# A nanobody on the helix and strand edge of CyaY

The surface this nanobody covers is an acidic helix with a few exposed hydrophobic side chains, the loop after it, and the edge of a neighbouring β-strand. It belongs to CyaY, a bacterial iron-sulfur cluster assembly protein.

Target: MEEKEFRSVADDTLFKLLERLDEIELDDADVELADGVLTVEFEDGKKLIVSRQSAASQLWLAEPGGGWHFDHSDGIWICDKRGTDLIEDLARLITEKTGVHVKLRHDS

Starting nanobody: QVQLQESGGGLVQAGGSLRLSCAASGNIVSNNFVGWYRQAPGKEREFVAGILTKAKAYADSVKGRFTISRDNAKNTVYLQMNSLKPEDTAVYYCAAAERGGSPYYWGQGTQVTVSS

Computed backbone of the complex, before any changes:
Amino acid sequence: MEEKEFRSVADDTLFKLLERLDEIELDDADVELADGVLTVEFEDGKKLIVSRQSAASQLWLAEPGGGWHFDHSDGIWICDKRGTDLIEDLARLITEKTGVHVKLRHDS
Amino acid sequence: QVQLQESGGGLVQAGGSLRLSCAASGNIVSNNFVGWYRQAPGKEREFVAGILTKAKAYADSVKGRFTISRDNAKNTVYLQMNSLKPEDTAVYYCAAAERGGSPYYWGQGTQVTVSS
């Protein structure tokens, strides 16, 4: 994937995540997108971070317990180690952190 | 229908600050995406910052210098611009859109000029 195309797809993904996180109205978290970095910061100061990594053509998810890397494949982002979906991984981590079930993928 | 009115522009020295306001007629600010865009002479209009209900987005070029906020009681969105640079010189437009949509209400713009 060329750098311009990667950046467009990655930034579109990050902005759609921003919109969805805002829709579900997380009371205990602040959500911000800047410079290809989507940050979800909880009241205790812990963060989930999804960042664009252009050199690798990946999105990276940083959580307190580790970091995970995702490749784009046919409109979805798949973890290169676990084969899991970025959107589902992020929703699971937020659910675990808050105790409230979170769904980040829209049903059409 | 919905009208957006920008204010707070002006001339400022590099390193200075300005606060832009976007006042809306109607209750569009509390339920929609509201963004600031800018256009310098001879360039395309570019995104600067945006706010949803609570979530915020910033262009790379303004990260850490600009802060967007909203006051739903006043139906107004603010752009606090700090550490201004000559490259920030532009007409700044407020725009509103429904979620997931392109902006479809535009203000008339306010000039920001940053001198060296």
């Amino acid at each position: 994937m060329e750098e311009k195309e990667f950046r467009s797809v990655a930034d579109d993904t990050l902005f759609k995540l921003l919109e969805r996180l805002d829709e579900i109205e997380l009371d205990d978290a602040d959500v911000e997108l800047a410079d290809g970095v989507l940050t979800v910061e909880f009241e205790d100061g812990k963060k989930l971070i999804v960042s664009r990594q252009s050199a690798a053509s990946q999105l990276w998810l940083a959580e307190p317990g580790g970091g995970w890397h995702f490749d784009h494949s046919d409109g979805i982002w798949i973890c290169d180690k676990r084969g899991t979906d970025l959107i589902e991984d992020l929703a699971r981590l937020i659910t675990e952190k808050t105790g409230v079930h979170v769904k980040l993928r829209h049903d059409s | 229908q919905v009208q957006l009115q920008e204010s707070g522009g002006g001339l400022v020295q590099a390193g200075g600050s300005l606060r832009l306001s976007c006042a809306a007629s109607g209750n569009i600010v509390s339920n929609n995406f509201v963004g600031w865009y800018r256009q310098a002479p001879g360039k395309e209009r570019e995104f600067v910052a945006g706010i949803l209900t609570k979530a915020k987005a910033y262009a790379d070029s303004v990260k850490g210098r600009f802060t967007i906020s909203r006051d739903n009681a006043k139906n107004t969105v603010y752009l606090q611009m700090n550490s201004l640079k000559p490259e920030d010189t532009a007409v700044y437009y407020c725009a509103a859109a429904e979620r997931g949509g392109s902006p479809y209400y535009w203000g008339q713009g306010t000039q920001v000029t940053v001198s060296s």

Numbering is sequential along each chain and follows no antibody scheme. All structures and binding effects here are computed predictions, so they may be mistaken.

At the start, the binder's CDR2 hydrogen-bonds to Asp22 on the target helix and pairs backbone to backbone with target Val31 and Leu33. Each mutant is compared with the baseline, meaning the best design up to that point.

## CDR2 and CDR3 along the helix

With lysine in place of Thr53 and phenylalanine in place of Ala57, the first mutant ranks higher. Lys53 gives up threonine's side-chain hydrogen bond to target Asp22, keeps the backbone one, and forms a salt bridge with target Glu25. Phe57 lies against target Phe15, Leu18 and Leu33, where alanine only grazed the leucines. Binder Arg99 loses its salt bridge to Asp22.

A positive charge beside an acid and a ring on a hydrophobic patch could both help, and their effects cannot be separated here. Both enter the baseline.

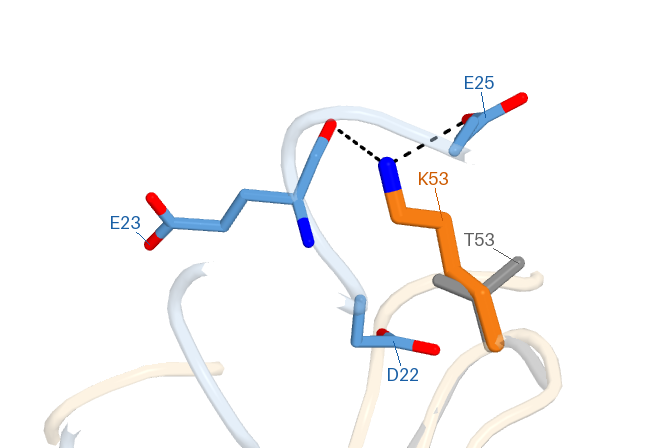
Lysine in place of Thr53 near target Asp22, Glu23 and Glu25, with the old side chain gray, the new one orange and target residues blue. Dashes in these pictures mark polar contacts in a single prediction; the text goes by what most predictions agree on, which may be fewer bonds.

Arginine in place of Gly100, in CDR3, is a predicted gain. The glycine has no persistent contact in the baseline, whereas arginine rests on target Phe15. Its long chain and flat, charged tip suit an aromatic ring among acids, which may explain the benefit. Arg100 is carried forward.

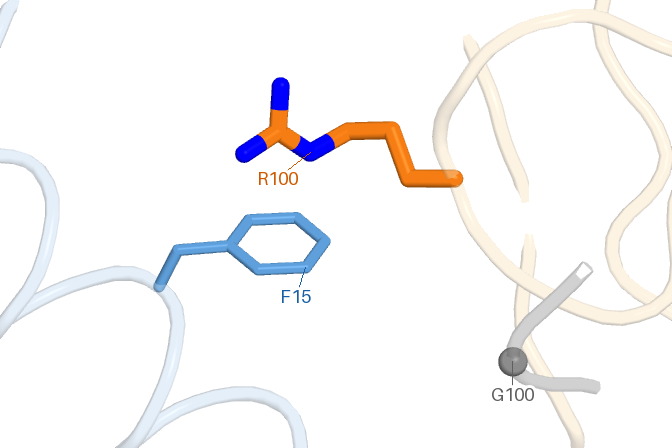
Arginine in place of Gly100 beside target Phe15, with the old binder superimposed on the new pose.

Phenylalanine in place of Leu52 is predicted to be very damaging. The leucine sits against Leu18, Glu19 and Asp22 on the target helix. The mutant cannot be placed reliably, so its contacts are unknown, but a rigid ring may fit this space poorly.

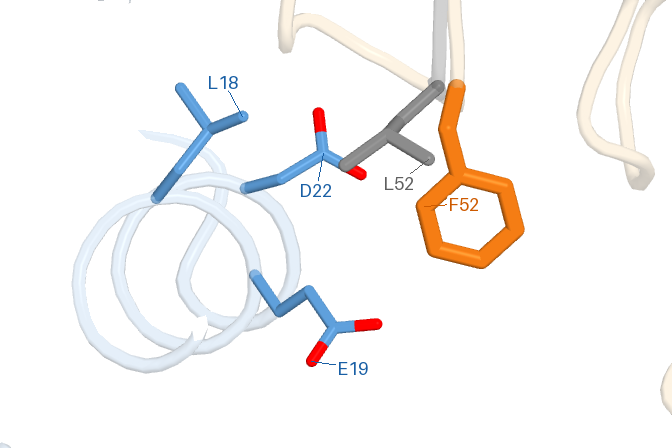
Phenylalanine in place of Leu52, overlaid on the earlier design's pose, with target Leu18, Glu19 and Asp22.

With phenylalanine in place of Ala55, the design ranks far lower. Ala55 touches target Leu18 and Asp22 while its backbone hydrogen-bonds to Asp22. No trustworthy pose emerges for the mutant. The loop probably runs too close to the helix here to admit much more than a methyl group.

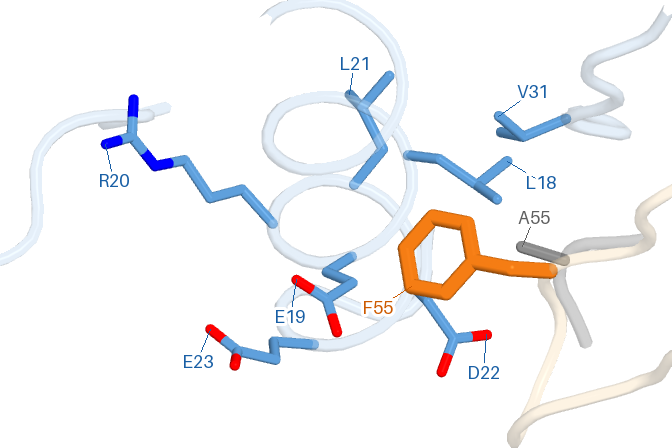
Phenylalanine in place of Ala55, overlaid on the earlier design's pose, with target Leu18 through Glu23 and Val31.

## The strand edge and the helix beside it

Tryptophan in place of Tyr58 is a predicted loss. The backbone pairing with target Leu33 survives and the larger ring reaches target Glu32, but binder Asp60 loses its hydrogen bond to the backbone of target Asp35. The added bulk may disturb the neighbouring framework.

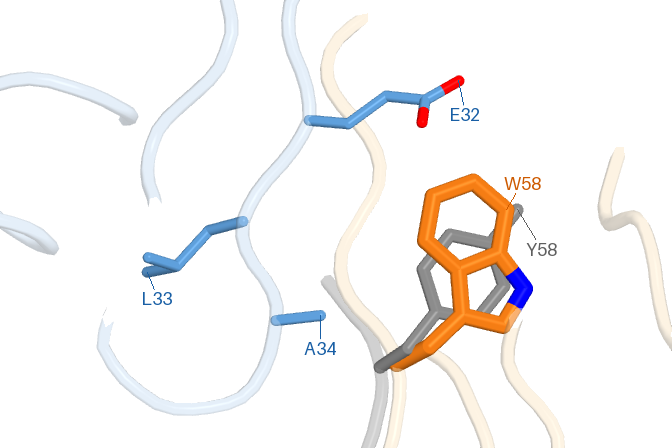
Tryptophan in place of Tyr58 alongside target Glu32, Leu33 and Ala34.

Threonine in place of Lys53, together with lysine in place of Phe57, ranks lower. Thr53 recovers its side-chain hydrogen bond to target Asp22, but the bridge to Glu25 is gone. Lys57 touches target Phe15 and Leu33 as the ring does, yet brings a charge to a hydrophobic spot. Either mutation could be responsible.

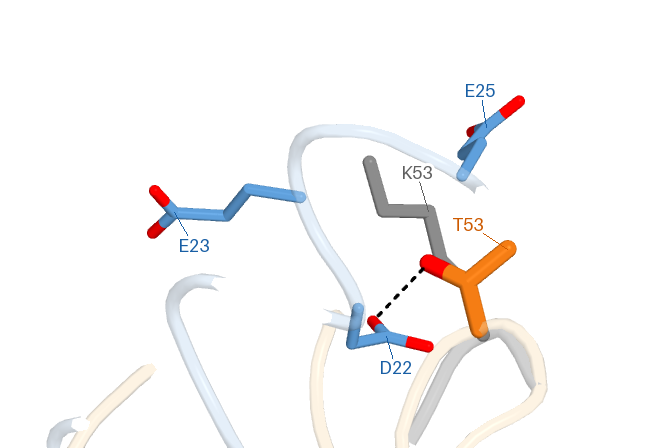
Threonine in place of Lys53 near target Asp22, Glu23 and Glu25.

Histidine in place of Leu52 brings a large predicted loss. Where leucine meets target Leu18, Glu19 and Asp22, the model cannot settle on an arrangement for the mutant. This smaller, polar ring fares badly just as phenylalanine does, suggesting that leucine's shape matters.

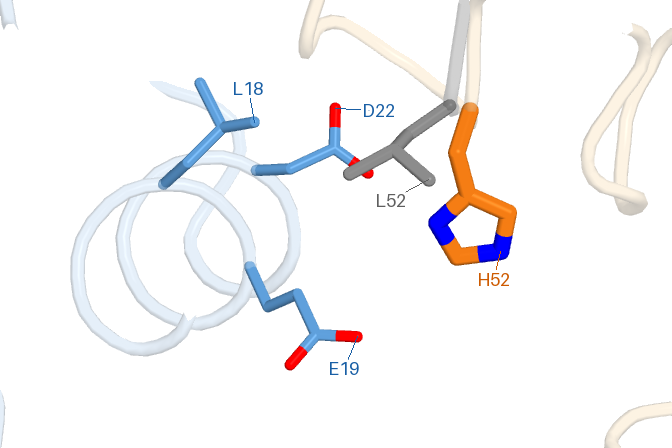
Histidine in place of Leu52, overlaid on the earlier design's pose, with target Leu18, Glu19 and Asp22.

## The CDR loops around the helix

Combining threonine in place of Lys53 with arginine in place of Ala97 ranks much lower. Position 53 again trades the bridge to target Glu25 for a hydrogen bond to Asp22. Arg97 only brushes target Glu19, where alanine had no regular contact, and binder Arg100 leaves target Phe15 to pair with Glu19. CDR3 may be rearranging unfavorably, though neither mutation can be blamed alone.

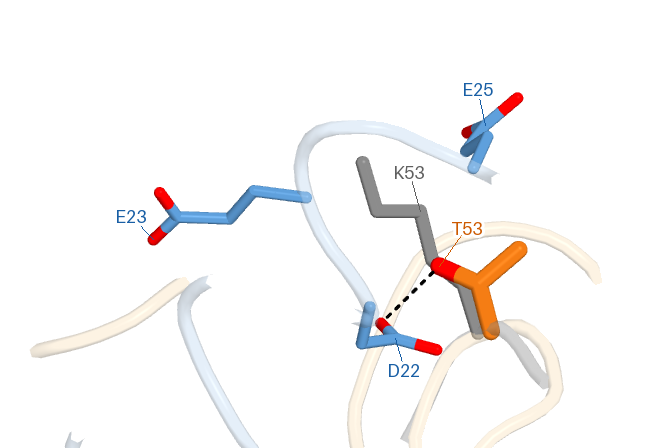
Threonine in place of Lys53, from the mutant that also carries Arg97, with target Asp22, Glu23 and Glu25.

Methionine in place of Phe33, in CDR1, is predicted to be advantageous. Although Phe33 touches target Phe15 in the starting design, it has no lasting contact by this stage, and neither does methionine. What appears is a salt bridge from binder Arg100 to target Asp12. The effect may be indirect, with the flexible methionine letting CDR3 settle differently. Met33 joins the baseline.

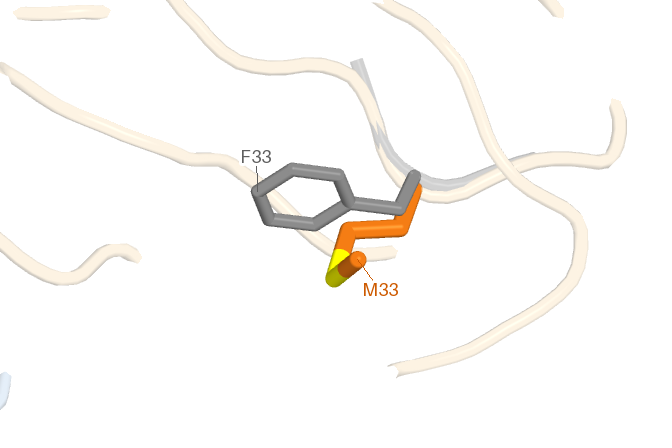
Methionine in place of Phe33, with no target residue near enough to show.

The mutant with valine in place of Leu52 and histidine in place of Phe57 ranks far lower. In the baseline, these positions together cover target Phe15, Leu18, Glu19, Asp22 and Leu33. The mutant's pose is too uncertain to read. Shortening one side chain and making the other polar plausibly leaves the hydrophobic patch poorly covered.

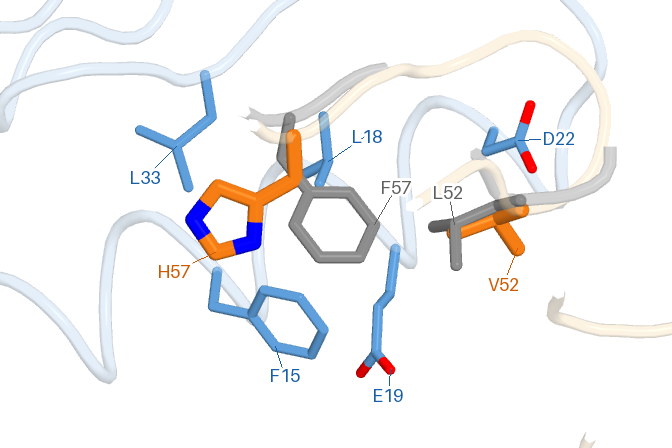
Histidine in place of Phe57 and valine in place of Leu52, with target Phe15, Leu18, Glu19, Asp22 and Leu33.

Leucine in place of Arg99 is predicted to be damaging. The arginine has no stable partner in this baseline, and leucine just skims target Glu19. Contacts even appear elsewhere: binder Lys54 with the backbone of target Ala29, Lys56 with target Glu32, and Asp60 with target Arg7. These do not explain the loss, though removing a positive charge near an acidic surface might.

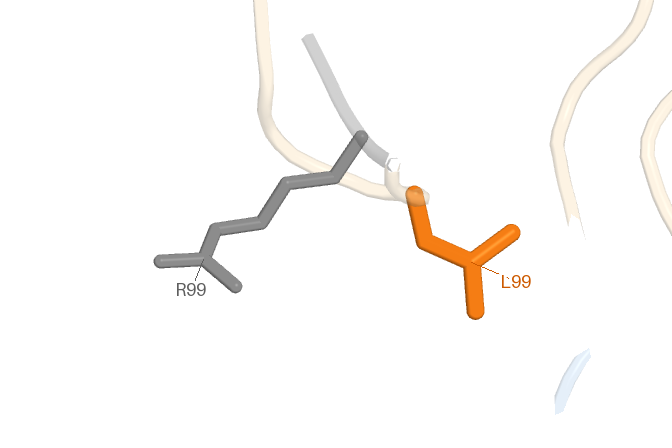
Leucine in place of Arg99, with no target residue within drawing range.

Valine in place of Leu52, paired with leucine in place of Phe57, is a large predicted loss. No dependable pose is found, leaving nothing to compare with the baseline's packing around target Leu18. Both replacements are hydrophobic but smaller, so hydrophobicity alone seems insufficient. Valine is never tested by itself, and its share is unknown.

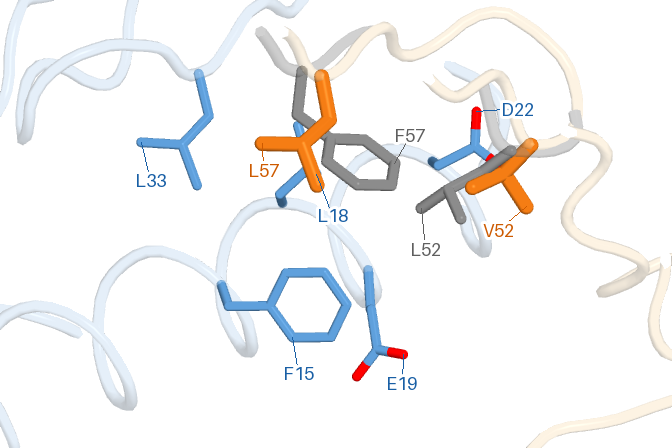
Leucine in place of Phe57 and valine in place of Leu52, with target Phe15, Leu18, Glu19, Asp22 and Leu33.

## CDR2 along the target's loop and strand

With methionine in place of Lys56, the design ranks much lower. Both residues make the same backbone hydrogen bonds to target Val31 and Leu33, so the contacts offer no explanation. Methionine has a similar length but no charge, and lost attraction to acids such as target Glu32 is a possible cause.

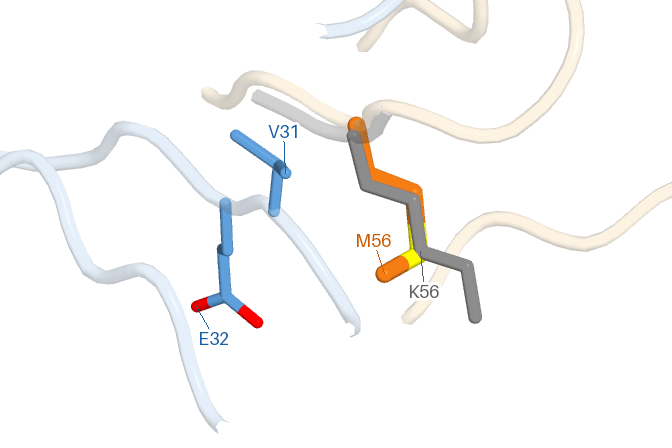
Methionine in place of Lys56 next to target Val31 and Glu32.

Histidine in place of Tyr58 ranks lower. It keeps the backbone pairing with target Leu33 but loses tyrosine's contact with Ala34. Binder Asp60 gains a bridge to target Arg7, and binder Arg100 touches target Glu19, without making up the difference. Since tryptophan also ranks lower, tyrosine may be the best-sized ring of the three.

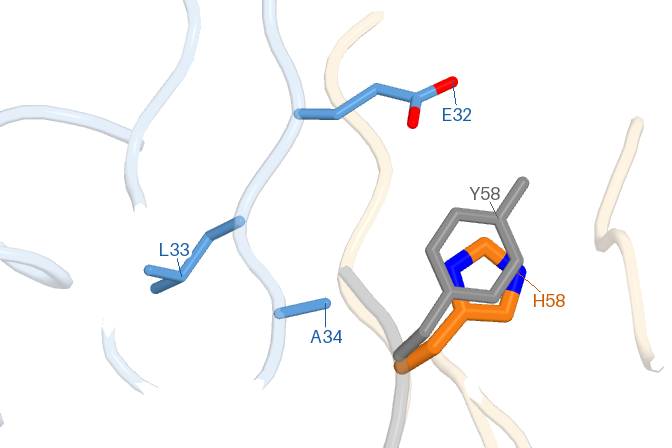
Histidine in place of Tyr58 alongside target Glu32, Leu33 and Ala34.

Arginine in place of Lys54 is predicted to be tolerated, ranking about level with the baseline. It retains the hydrogen bonds to target Asp22 and the Leu26 backbone, and adds one to the Ala29 backbone plus a salt bridge with Asp30. Exposed polar contacts compete with water, which may be why these add so little. Lys54 stays.

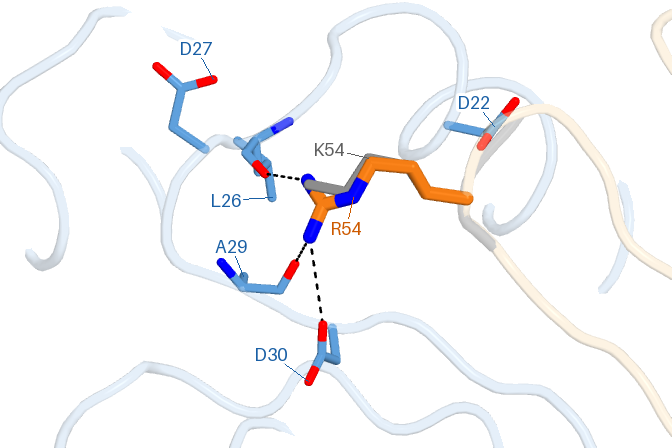
Arginine in place of Lys54 among target Asp22, Leu26, Asp27, Ala29 and Asp30.

Glutamine in place of Phe57 is predicted to be strongly damaging. It still reaches target Phe15 and Leu33 but loses Leu18, and a polar amide probably covers this patch less well than a phenyl ring. As a single mutation, it supports a role for Phe57 independent of its partners in the double mutants.

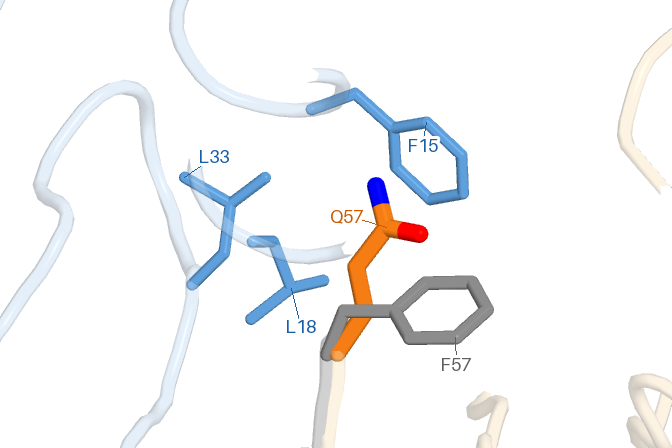
Glutamine in place of Phe57 facing target Phe15, Leu18 and Leu33.

## The complete interface

The best design carries Met33, Lys53, Phe57 and Arg100. It ranks far higher than the start, and its interface is modelled with confidence.

Final nanobody: QVQLQESGGGLVQAGGSLRLSCAASGNIVSNNMVGWYRQAPGKEREFVAGILKKAKFYADSVKGRFTISRDNAKNTVYLQMNSLKPEDTAVYYCAAAERRGSPYYWGQGTQVTVSS

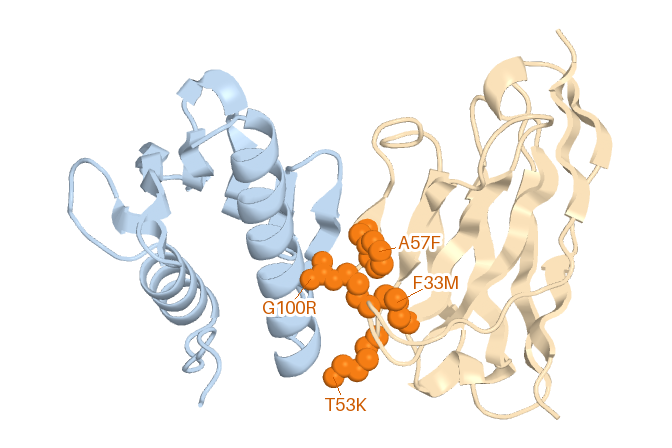
The final complex, with the target pale blue, the binder pale orange and side chains that differ from the start as orange spheres.

The predictions favor a closely fitted hydrophobic centre: binder Phe57 over target Phe15, Leu18 and Leu33, Leu52 against the helix, and a small Ala55. Binder residues 53 to 55 hold target Asp22 through their backbone, while 56 and 58 pair with the target strand, with tyrosine preferred at 58.

Around that centre, they favor positive side chains on the binder: Lys53 toward target Glu25, lysine or arginine at 54, Lys56, Arg99, and Arg100 reaching target Phe15 and Asp12. Methionine is preferred to phenylalanine at binder position 33, apparently indirectly.

The predictions argue against rings at binder positions 52 and 55, polar replacements at 57, and neutralizing 56 or 99. Extra charge is no guarantee either, as the mutants containing Lys57 or Arg97 both rank lower.